Interviewer: Our target is a ribosome-associated protein of the HPF/RaiA family from Solimonas, and the binder is a nanobody, numbered sequentially along the chain shown.
Target sequence: MLQPLQMTFRNLEPSPALETRIRKFAERIDRFYGAIVGCRVVVDRQNGGASPQGLYRASVDLRLPGASIASTRSRGGQHAHEDPYVAVRNAFDAITRLLESHARRQRRPASRRIAAA
Starting binder sequence: QVQLQESGGGLVAAGGSLRLSCAASGNSISGDSMGWYRQAPGKERELVASITSRGRTNYADSVKGRFTISRDNAKNTVYLAMASLKPEDTAVYYCAALRGYVVSGFIPDERWIDYWGQGTQVTVSS

Folding the sequences together gives this model.
């Protein structure tokens, strides 16, 4: 990525293990789609209704050349979960699907061979 | 929502010192990451310094060793102490806030800032 990964934690104590997990997800995306300009990951702890520990939401925002995509544009990317690792995985799964969809729209058969995405 | 107001700008001779203040109102900034940006005429706005909610600091290379960012959560205020000022430090300085704790201590993309101050002019004469 051209800009450093930004990780932001709201209403929770950051965890080195969770930070490491997030960096690994971001590295995988960056290796796969080599044109990412910037990436922001937010993990937010919210009241979860019946859950006394609260729920976690994660979001991933990507800046691409000429475009931006966000995991929250997908229904799967909006889920709150009791486990922050699951919330993070869901957000990265959602952004990966959106990124693949974006790449298909940009690609024609010849373009795909050039893009190497 | 948070309102940010900078003060302490002005005209100063090269080699001099200034201290900028950023007072926040409307909500506490104690859980937020704070930063100072600057924009010189004809240039893009750039990050100068940032400080996390836990006090971890980060600085642009051009200001390391000369500038110090600090926060006083009891006063809901962030400071930028500027020493050994140079003419190239001349710019409008902006206070910025991002909700939550930023792990890197560095906020490279200004479009992800949640709140901006109005800016205060710093002019360093030779």
């Amino acid at each position: 990525m051209l800009q450093p990964l930004q990780m932001t934690f709201r209403n929770l104590e950051p965890s080195p293990a969770l930070e490491t997990r997030i960096r690994k997800f971001a590295e995988r995306i960056d290796r796969f789609y080599g044109a990412i300009v910037g990436c922001r990951v937010v993990v937010d702890r919210q009241n979860g209704g019946a859950s006394p520990q609260g729920l976690y939401r994660a979001s991933v925002d990507l800046r691409l050349p000429g475009a931006s995509i966000a995991s929250t544009r997908s229904r799967g990317g909006q889920h709150a979960h009791e486990d922050p690792y699951v919330a993070v995985r869901n957000a990265f799964d959602a952004i990966t699907r959106l990124l693949e969809s974006h790449a298909r729209r940009q690609r024609r058969p010849a373009s795909r061979r050039i893009a190497a995405a | 929502q948070v309102q940010l107001q900078e003060s302490g700008g002005g005209l100063v001779a090269a080699g001099g010192s200034l201290r900028l203040s950023c007072a926040a109102s409307g909500n506490s900034i104690s859980g937020d990451s704070m930063g100072w940006y600057r924009q010189a005429p004809g240039k893009e706005r750039e990050l100068v310094a940032s400080i996390t909610s836990r006090g971890r600091t980060n600085y642009a290379d051009s200001v390391k060793g000369r500038f110090t960012i600090s926060r006083d959560n009891a006063k809901n205020t962030v400071y930028l102490a500027m020493a050994s000022l140079k003419p190239e430090d001349t710019a409008v300085y902006y206070c910025a806030a991002l909700r939550g704790y930023v792990v890197s201590g560095f906020i490279p993309d200004e479009r992800w800032i949640d709140y901006w101050g109005q800016g205060t002019q710093v002019t360093v004469s030779s």
How does the starting design sit?

Designer: Mostly through CDR3, the long third loop. Its Tyr101 and Val103 pair backbone to backbone with the target's Phe9 and Met7, on an exposed strand. The binder's Trp112 covers the target's Cys39, Arg40 and Asp61. Charge frames this: binder Arg54, in CDR2, forms a salt bridge with the target's Glu13, while binder Asp109 and Asp114 pair with the target's Arg63 and Arg10. Two binder arginines, Arg99 and Arg111, lie close to target arginines, which is less comfortable.

These structures and outcomes are all computed, by predicting each complex and scoring its interface; nothing here is measured.

Interviewer: Start with CDR2. What does R54F do?

Designer: The R54F mutant is predicted to bind more weakly, so the starting design remains the best design so far. Arg54 holds the target's Glu13 through a salt bridge. Phenylalanine has no charge to offer that acid, which probably explains the loss, but the mutant's pose is too uncertain to compare contacts.

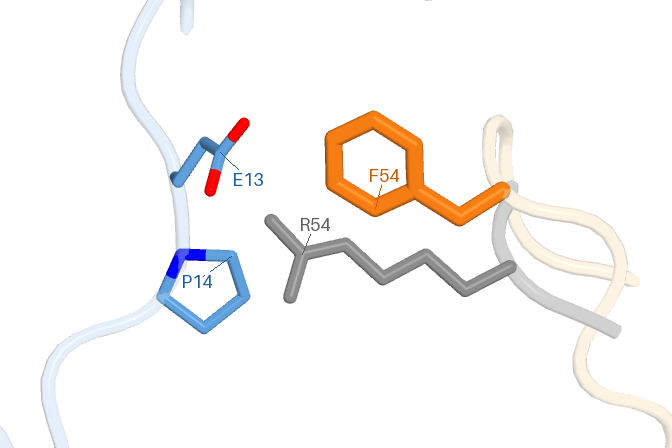
Close-up of R54F, with the old side chain in gray, the new one in orange, and the target's Glu13 and Pro14 in blue. The close-ups each come from a single predicted structure, whose polar contacts are dashed; the description keeps to bonds found in a majority of the models.

Interviewer: At the far end of CDR3, what about D114S?

Designer: It is predicted to be highly damaging, and the starting design stays in place. Asp114 forms a salt bridge with the target's Arg10. Serine is polar but uncharged, so it can't replace that ionic pairing, a likely reason for the large loss. Again, the model doesn't settle on a trustworthy placement for the mutant.

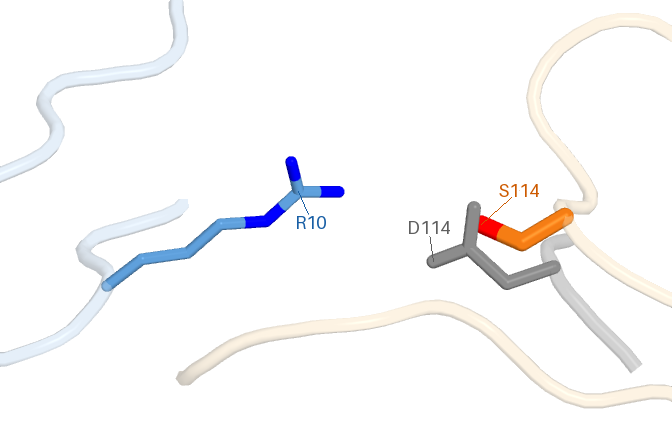
Close-up of D114S beside the target's Arg10.

Interviewer: Now the start of CDR3: L98N.

Designer: Predicted affinity increases, and L98N is carried forward in the best design so far. Leu98 only grazes the target's Gln6 and Thr8, and Asn98 makes just a slight contact with Gln6. The visible gain is elsewhere: binder Trp112 now also covers the target's Gly38 and Arg63. A polar side chain may simply suit this polar edge better than a greasy one, though the direct contacts alone don't account for the improvement.

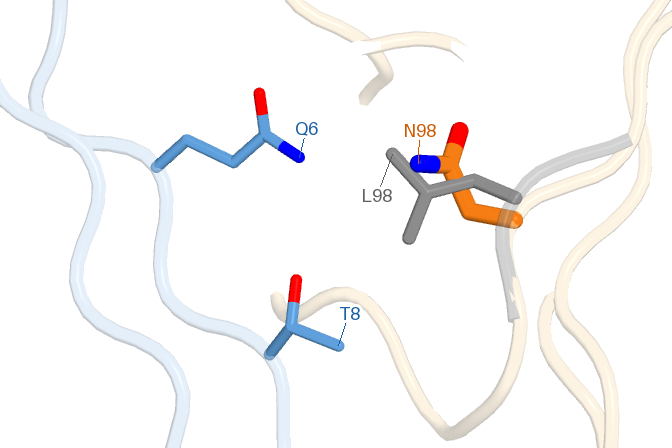
Close-up of L98N near the target's Gln6 and Thr8.

Interviewer: With Asn98 in place, how does W112Y fare?

Designer: The modelled interaction gets weaker, so Trp112 is kept. The tryptophan lies against the target's Gly38, Cys39, Arg40, Asp61 and Arg63; the tyrosine retains only Arg40 and Asp61. Tyrosine is still aromatic, but smaller, and the likely cost is the surface it no longer covers.

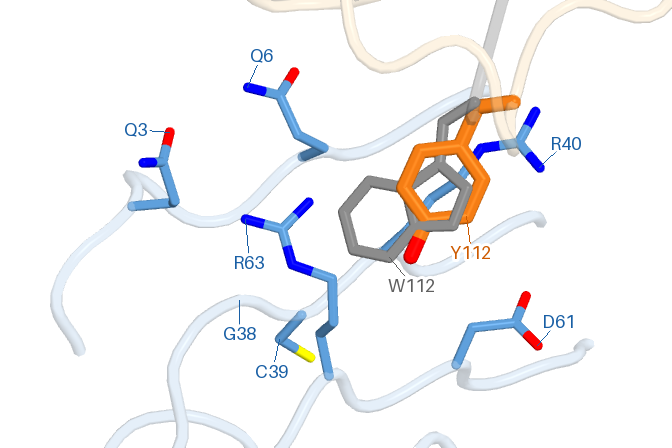
Close-up of W112Y over the target's Gln3, Gln6, Gly38, Cys39, Arg40, Asp61 and Arg63.

Interviewer: What about giving the glycine near the start of the loop a side chain, with G100T?

Designer: That brings a large predicted loss, and Gly100 stays. Gly100 lightly touches the target's Thr8, Phe9 and Arg10. Thr100 makes more contact, packing against Thr8 and Arg10 and hydrogen-bonding to Arg10. But the whole pose shifts: binder Arg54 loses its salt bridge with the target's Glu13, and Arg99 loses its backbone hydrogen bond to Arg10. New contacts from binder Tyr101 and Ser104 don't compensate. The added bulk is probably what this close-fitting spot can't absorb.

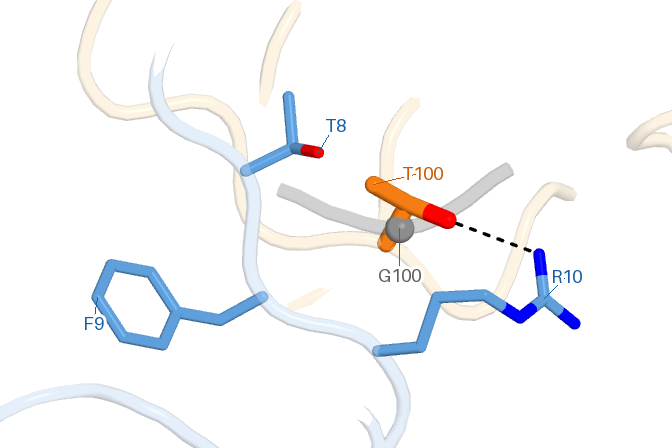
Close-up of G100T with the target's Thr8, Phe9 and Arg10.

Interviewer: And the reverse kind of change, S104G, in the middle of the loop?

Designer: S104G is predicted to be advantageous, and it joins L98N in the best design so far. Neither Ser104 nor Gly104 has a steady contact with the target, so any benefit is indirect. Other binder residues gain contacts: Ile107 reaches the target's Pro4, Asp109 rests on Gln3, and Trp112 extends to Gln6. Glycine's extra backbone freedom may help the loop settle, but that is an inference.

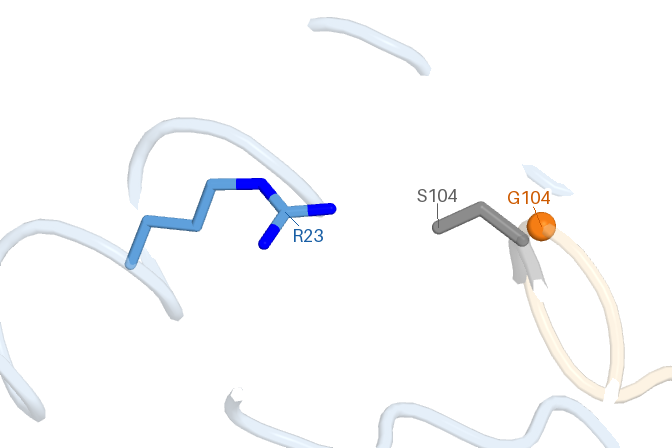
Close-up of S104G, with the target's Arg23 drawn nearby.

Interviewer: Next, V102P, between the two residues that pair with the target's strand.

Designer: The mutant is predicted to bind far more weakly, and Val102 remains. Valine packs against the target's Gln6. Proline is rigid and lacks a backbone NH, so it may disturb the extended stretch on either side. With no dependable pose for the mutant, that explanation can't be checked against its contacts.

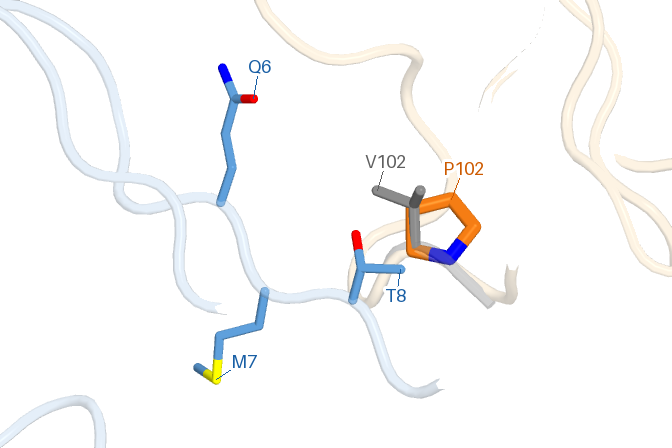
Close-up of V102P near the target's Gln6, Met7 and Thr8.

Interviewer: What happens with D109G?

Designer: This one is predicted to be tolerated, with essentially no change, so the best design so far keeps Asp109. In that design Asp109 rests on the target's Gln3; its starting salt bridge with Arg63 is no longer among the contacts. Gly109 only brushes Gln3 and Pro4. Binder Asn98 and Glu110 gain hydrogen bonds to the target's Gln6, while Trp112 loses its backbone hydrogen bond to Arg40. Those gains and losses plausibly offset each other.

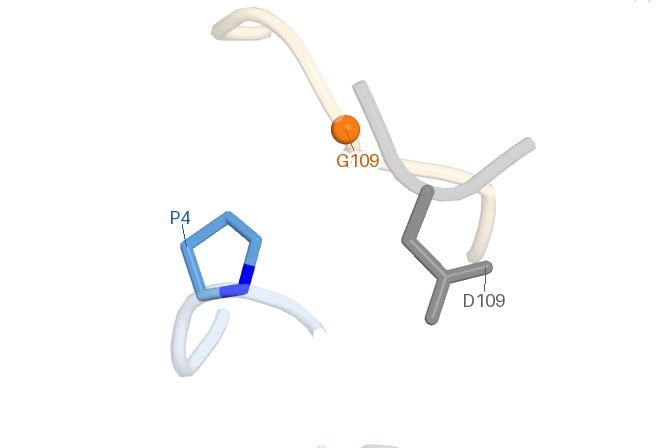
Close-up of D109G, the old binder laid onto the new pose, with the target's Pro4.

Interviewer: Same position, but a large aromatic: D109Y?

Designer: Predicted affinity decreases, and Asp109 stays. Tyr109 swaps the contact with the target's Gln3 for one with Arg63. Meanwhile binder Arg54 comes away from Pro14, Arg111 from Arg63, and Trp112 again loses its backbone hydrogen bond to Arg40. Tyrosine's size probably crowds out neighboring contacts.

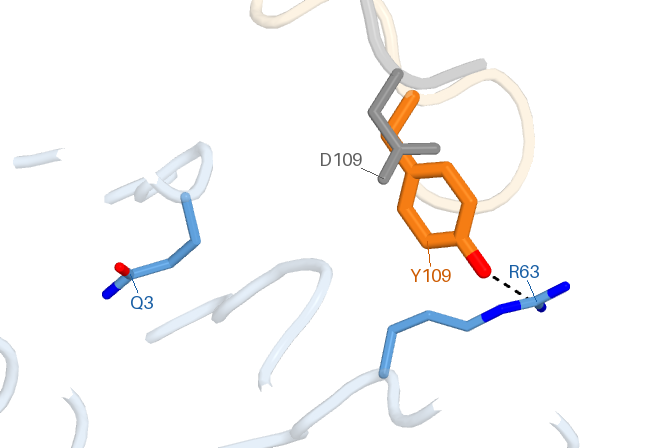
Close-up of D109Y with the target's Gln3 and Arg63.

Interviewer: How about a charge in the strand-pairing stretch: V103E?

Designer: A large predicted loss, and Val103 is retained. The valine pairs with the backbone of the target's Met7 and packs against Met7, Phe9 and Glu19. Glutamate would bring a negative charge to a largely greasy patch that also has an acid, Glu19, beside it. That mismatch is the likely problem, though the mutant's pose is too unsure to show what becomes of these contacts.

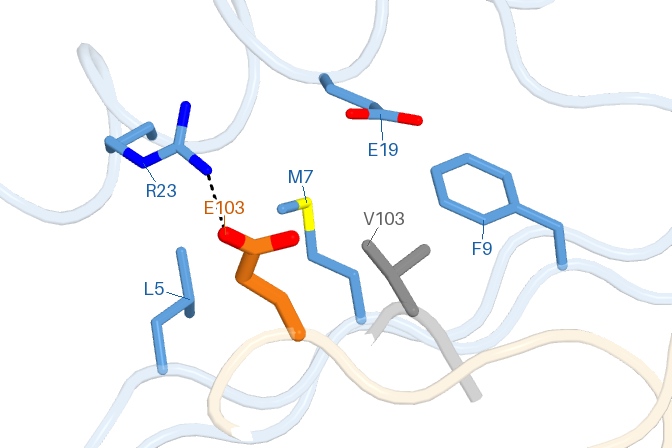
Close-up of V103E among the target's Leu5, Met7, Phe9, Glu19 and Arg23.

Interviewer: Back to position 109. D109E keeps the charge and lengthens the side chain. What then?

Designer: The modelled interaction gets weaker, and aspartate holds its place. Glu109 makes only slight contact with the target's Gln3. Binder Trp112 also loses its packing on Gln6 and its backbone hydrogen bond to Arg40. Since the charge is unchanged, the extra length is the plausible culprit, which agrees with the result for the bulkier tyrosine.

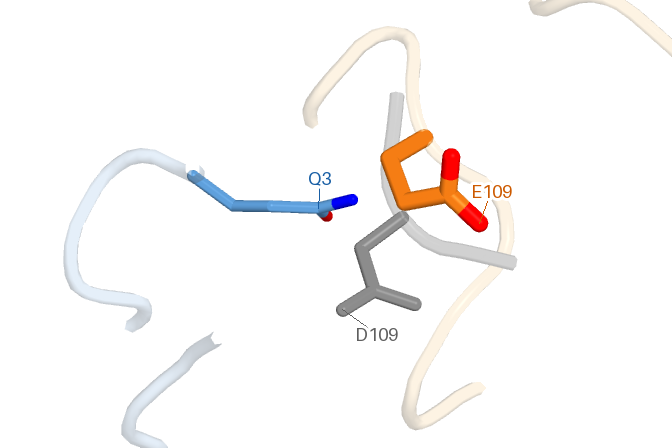
Close-up of D109E beside the target's Gln3.

Interviewer: And N98Y, at the position that began as leucine?

Designer: It is predicted to be strongly damaging, so Asn98 stays. Tyr98 still only grazes the target's Gln6, so its own contact hardly changes. The losses are around it: binder Val102 leaves Gln6, Ile107 leaves Pro4, and Trp112 drops its backbone hydrogen bond to Arg40. Binder Phe106 picks up Pro4, a small return. Tyrosine is probably too bulky here, even with a polar group.

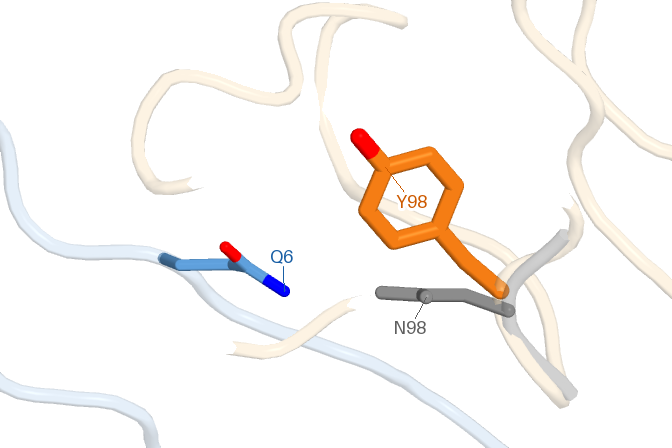
Close-up of N98Y near the target's Gln6.

Interviewer: Position 102 again, now with a longer greasy side chain: V102M?

Designer: The mutant is predicted to bind much more weakly, and valine is kept. Met102 actually adds the target's Thr8 to its packing on Gln6, and binder Asp109 gains a hydrogen bond to Gln3. Against that, binder Ile107 loses Pro4 and Trp112 loses Gln6. The longer side chain may push the loop out of its best fit, but these contact changes alone don't fully explain so large a drop.

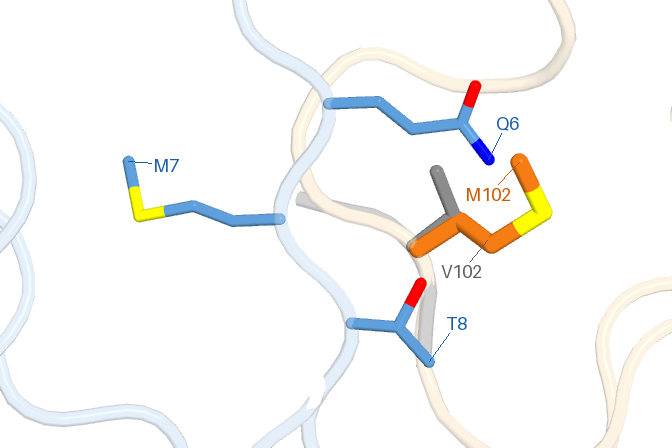
Close-up of V102M with the target's Gln6, Met7 and Thr8.

Interviewer: What does G100P do at the glycine?

Designer: Another large predicted loss, and Gly100 remains. Glycine touches the target's Thr8, Phe9 and Arg10 only lightly. Proline adds both bulk and rigidity, and the bulk is shared with threonine, which also fails here in the predictions. The mutant has no reliable pose, so its contacts can't be compared.

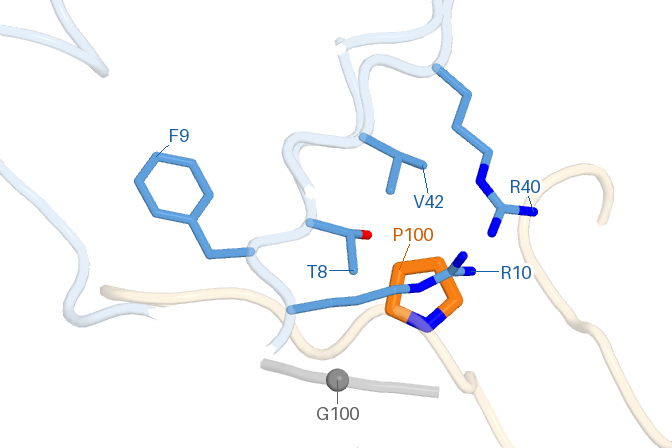
Close-up of G100P, laid onto the earlier design's pose, with the target's Thr8, Phe9, Arg10, Arg40 and Val42.

Interviewer: V103T is close to valine in size but more polar. How does it do?

Designer: Predicted affinity falls sharply, and Val103 stays. Thr103 keeps the backbone pairing with the target's Met7 and even adds a side-chain hydrogen bond to Met7's backbone. Yet it packs only on Phe9, giving up Met7 and Glu19, and binder Trp112 loses Gln6. The greasy contact seems worth more here than the extra hydrogen bond.

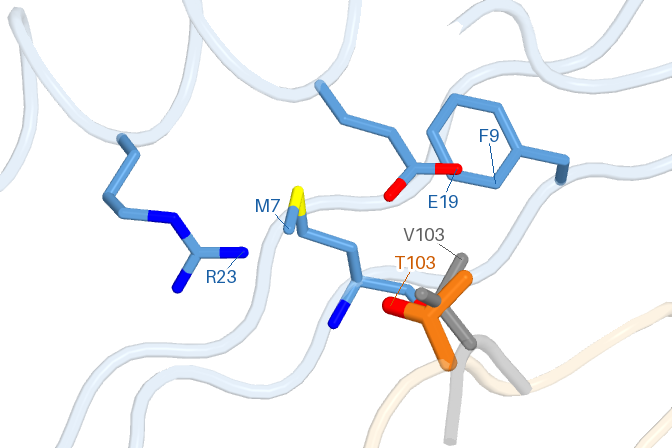
Close-up of V103T among the target's Met7, Phe9, Glu19 and Arg23.

Interviewer: Y101F removes just a hydroxyl. What follows?

Designer: The mutant is predicted to bind more weakly, so Tyr101 is kept. Both residues pair with the backbone of the target's Phe9 and pack against Pro14. The listed contacts are identical, so they don't explain the loss. The missing hydroxyl is the only chemical difference, but its role isn't visible.

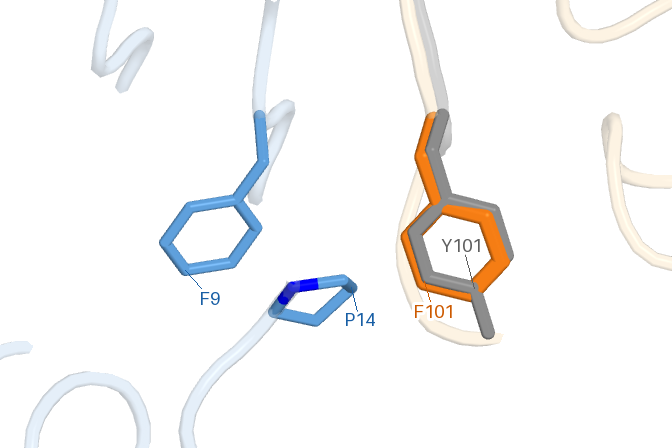
Close-up of Y101F with the target's Phe9 and Pro14.

Interviewer: And V103M, which stays greasy but gets longer?

Designer: It is predicted to be damaging, though less severely than glutamate or threonine at this position. Met103 keeps every contact valine had and adds the target's Pro14. However, binder Arg54 loses its packing on Pro14, and Ile107 comes off Pro4. Methionine's extra length probably displaces those neighbors. Val103 stays.

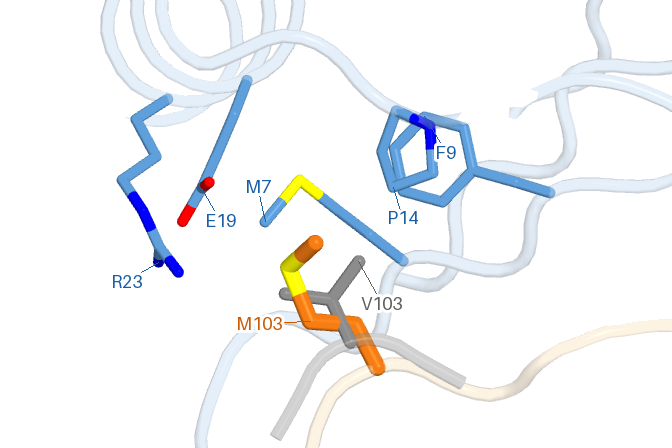
Close-up of V103M with the target's Met7, Phe9, Pro14, Glu19 and Arg23.

Interviewer: Position 112 once more: W112Q?

Designer: A large predicted loss, and Trp112 stays. Gln112 keeps the backbone hydrogen bond to the target's Arg40 and some packing there, but gives up Gln6, Gly38, Cys39, Asp61 and Arg63. Binder Ile107, Asp109 and Arg111 lose contacts too. Glutamine lacks the broad aromatic surface, which fits with tyrosine being the milder loss.

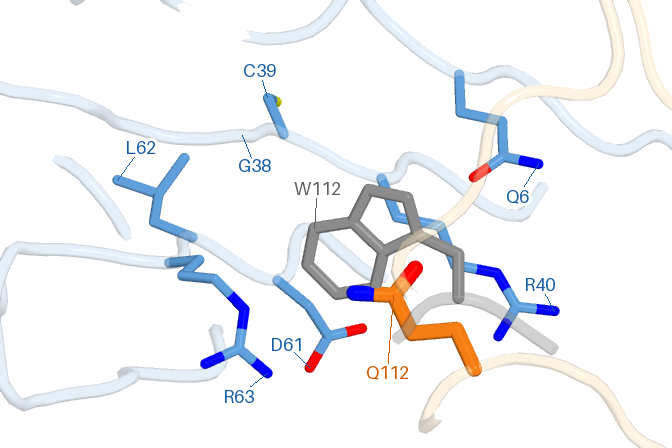
Close-up of W112Q over the target's Gln6, Gly38, Cys39, Arg40, Asp61, Leu62 and Arg63.

Interviewer: So which design stands at the end?

Designer: The starting design plus L98N + S104G. Together they give a large predicted gain over the start, with an interface modelled at moderate confidence.
Final binder sequence: QVQLQESGGGLVAAGGSLRLSCAASGNSISGDSMGWYRQAPGKERELVASITSRGRTNYADSVKGRFTISRDNAKNTVYLAMASLKPEDTAVYYCAANRGYVVGGFIPDERWIDYWGQGTQVTVSS

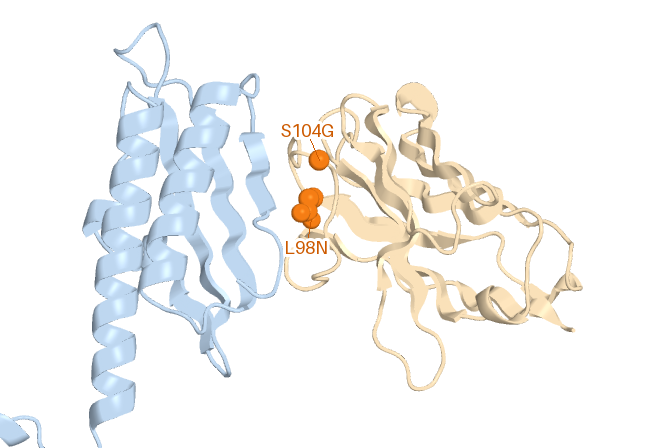
The whole final complex, target in pale blue and binder in pale orange, with the side chains that differ from the start as orange spheres.

Interviewer: What does this target want from a binder?

Designer: The predictions favor a CDR3 that pairs with the target's strand at Met7 and Phe9, with a compact greasy valine at 103 and tyrosine at 101. Valine also does best at 102, where proline and methionine both cost a lot. Position 112 needs tryptophan's broad aromatic face over Arg40 and its surroundings.

Charge matters at the edges: an acid at 114 for the target's Arg10, and a base at 54 for Glu13. Each rests on a single mutation, so other replacements remain open.

Small residues matter too. Position 100 favors glycine, and 104 prefers glycine to serine. Position 98 favors asparagine over leucine or tyrosine. At 109, aspartate and glycine are about equal, while longer or bulkier side chains lose.

What to avoid is bulk in the tight parts of the loop, and charge or added polarity at 103. A new contact is no guarantee either: several mutants gain one locally and are still predicted to bind more weakly, because the rest of the loop loses its fit.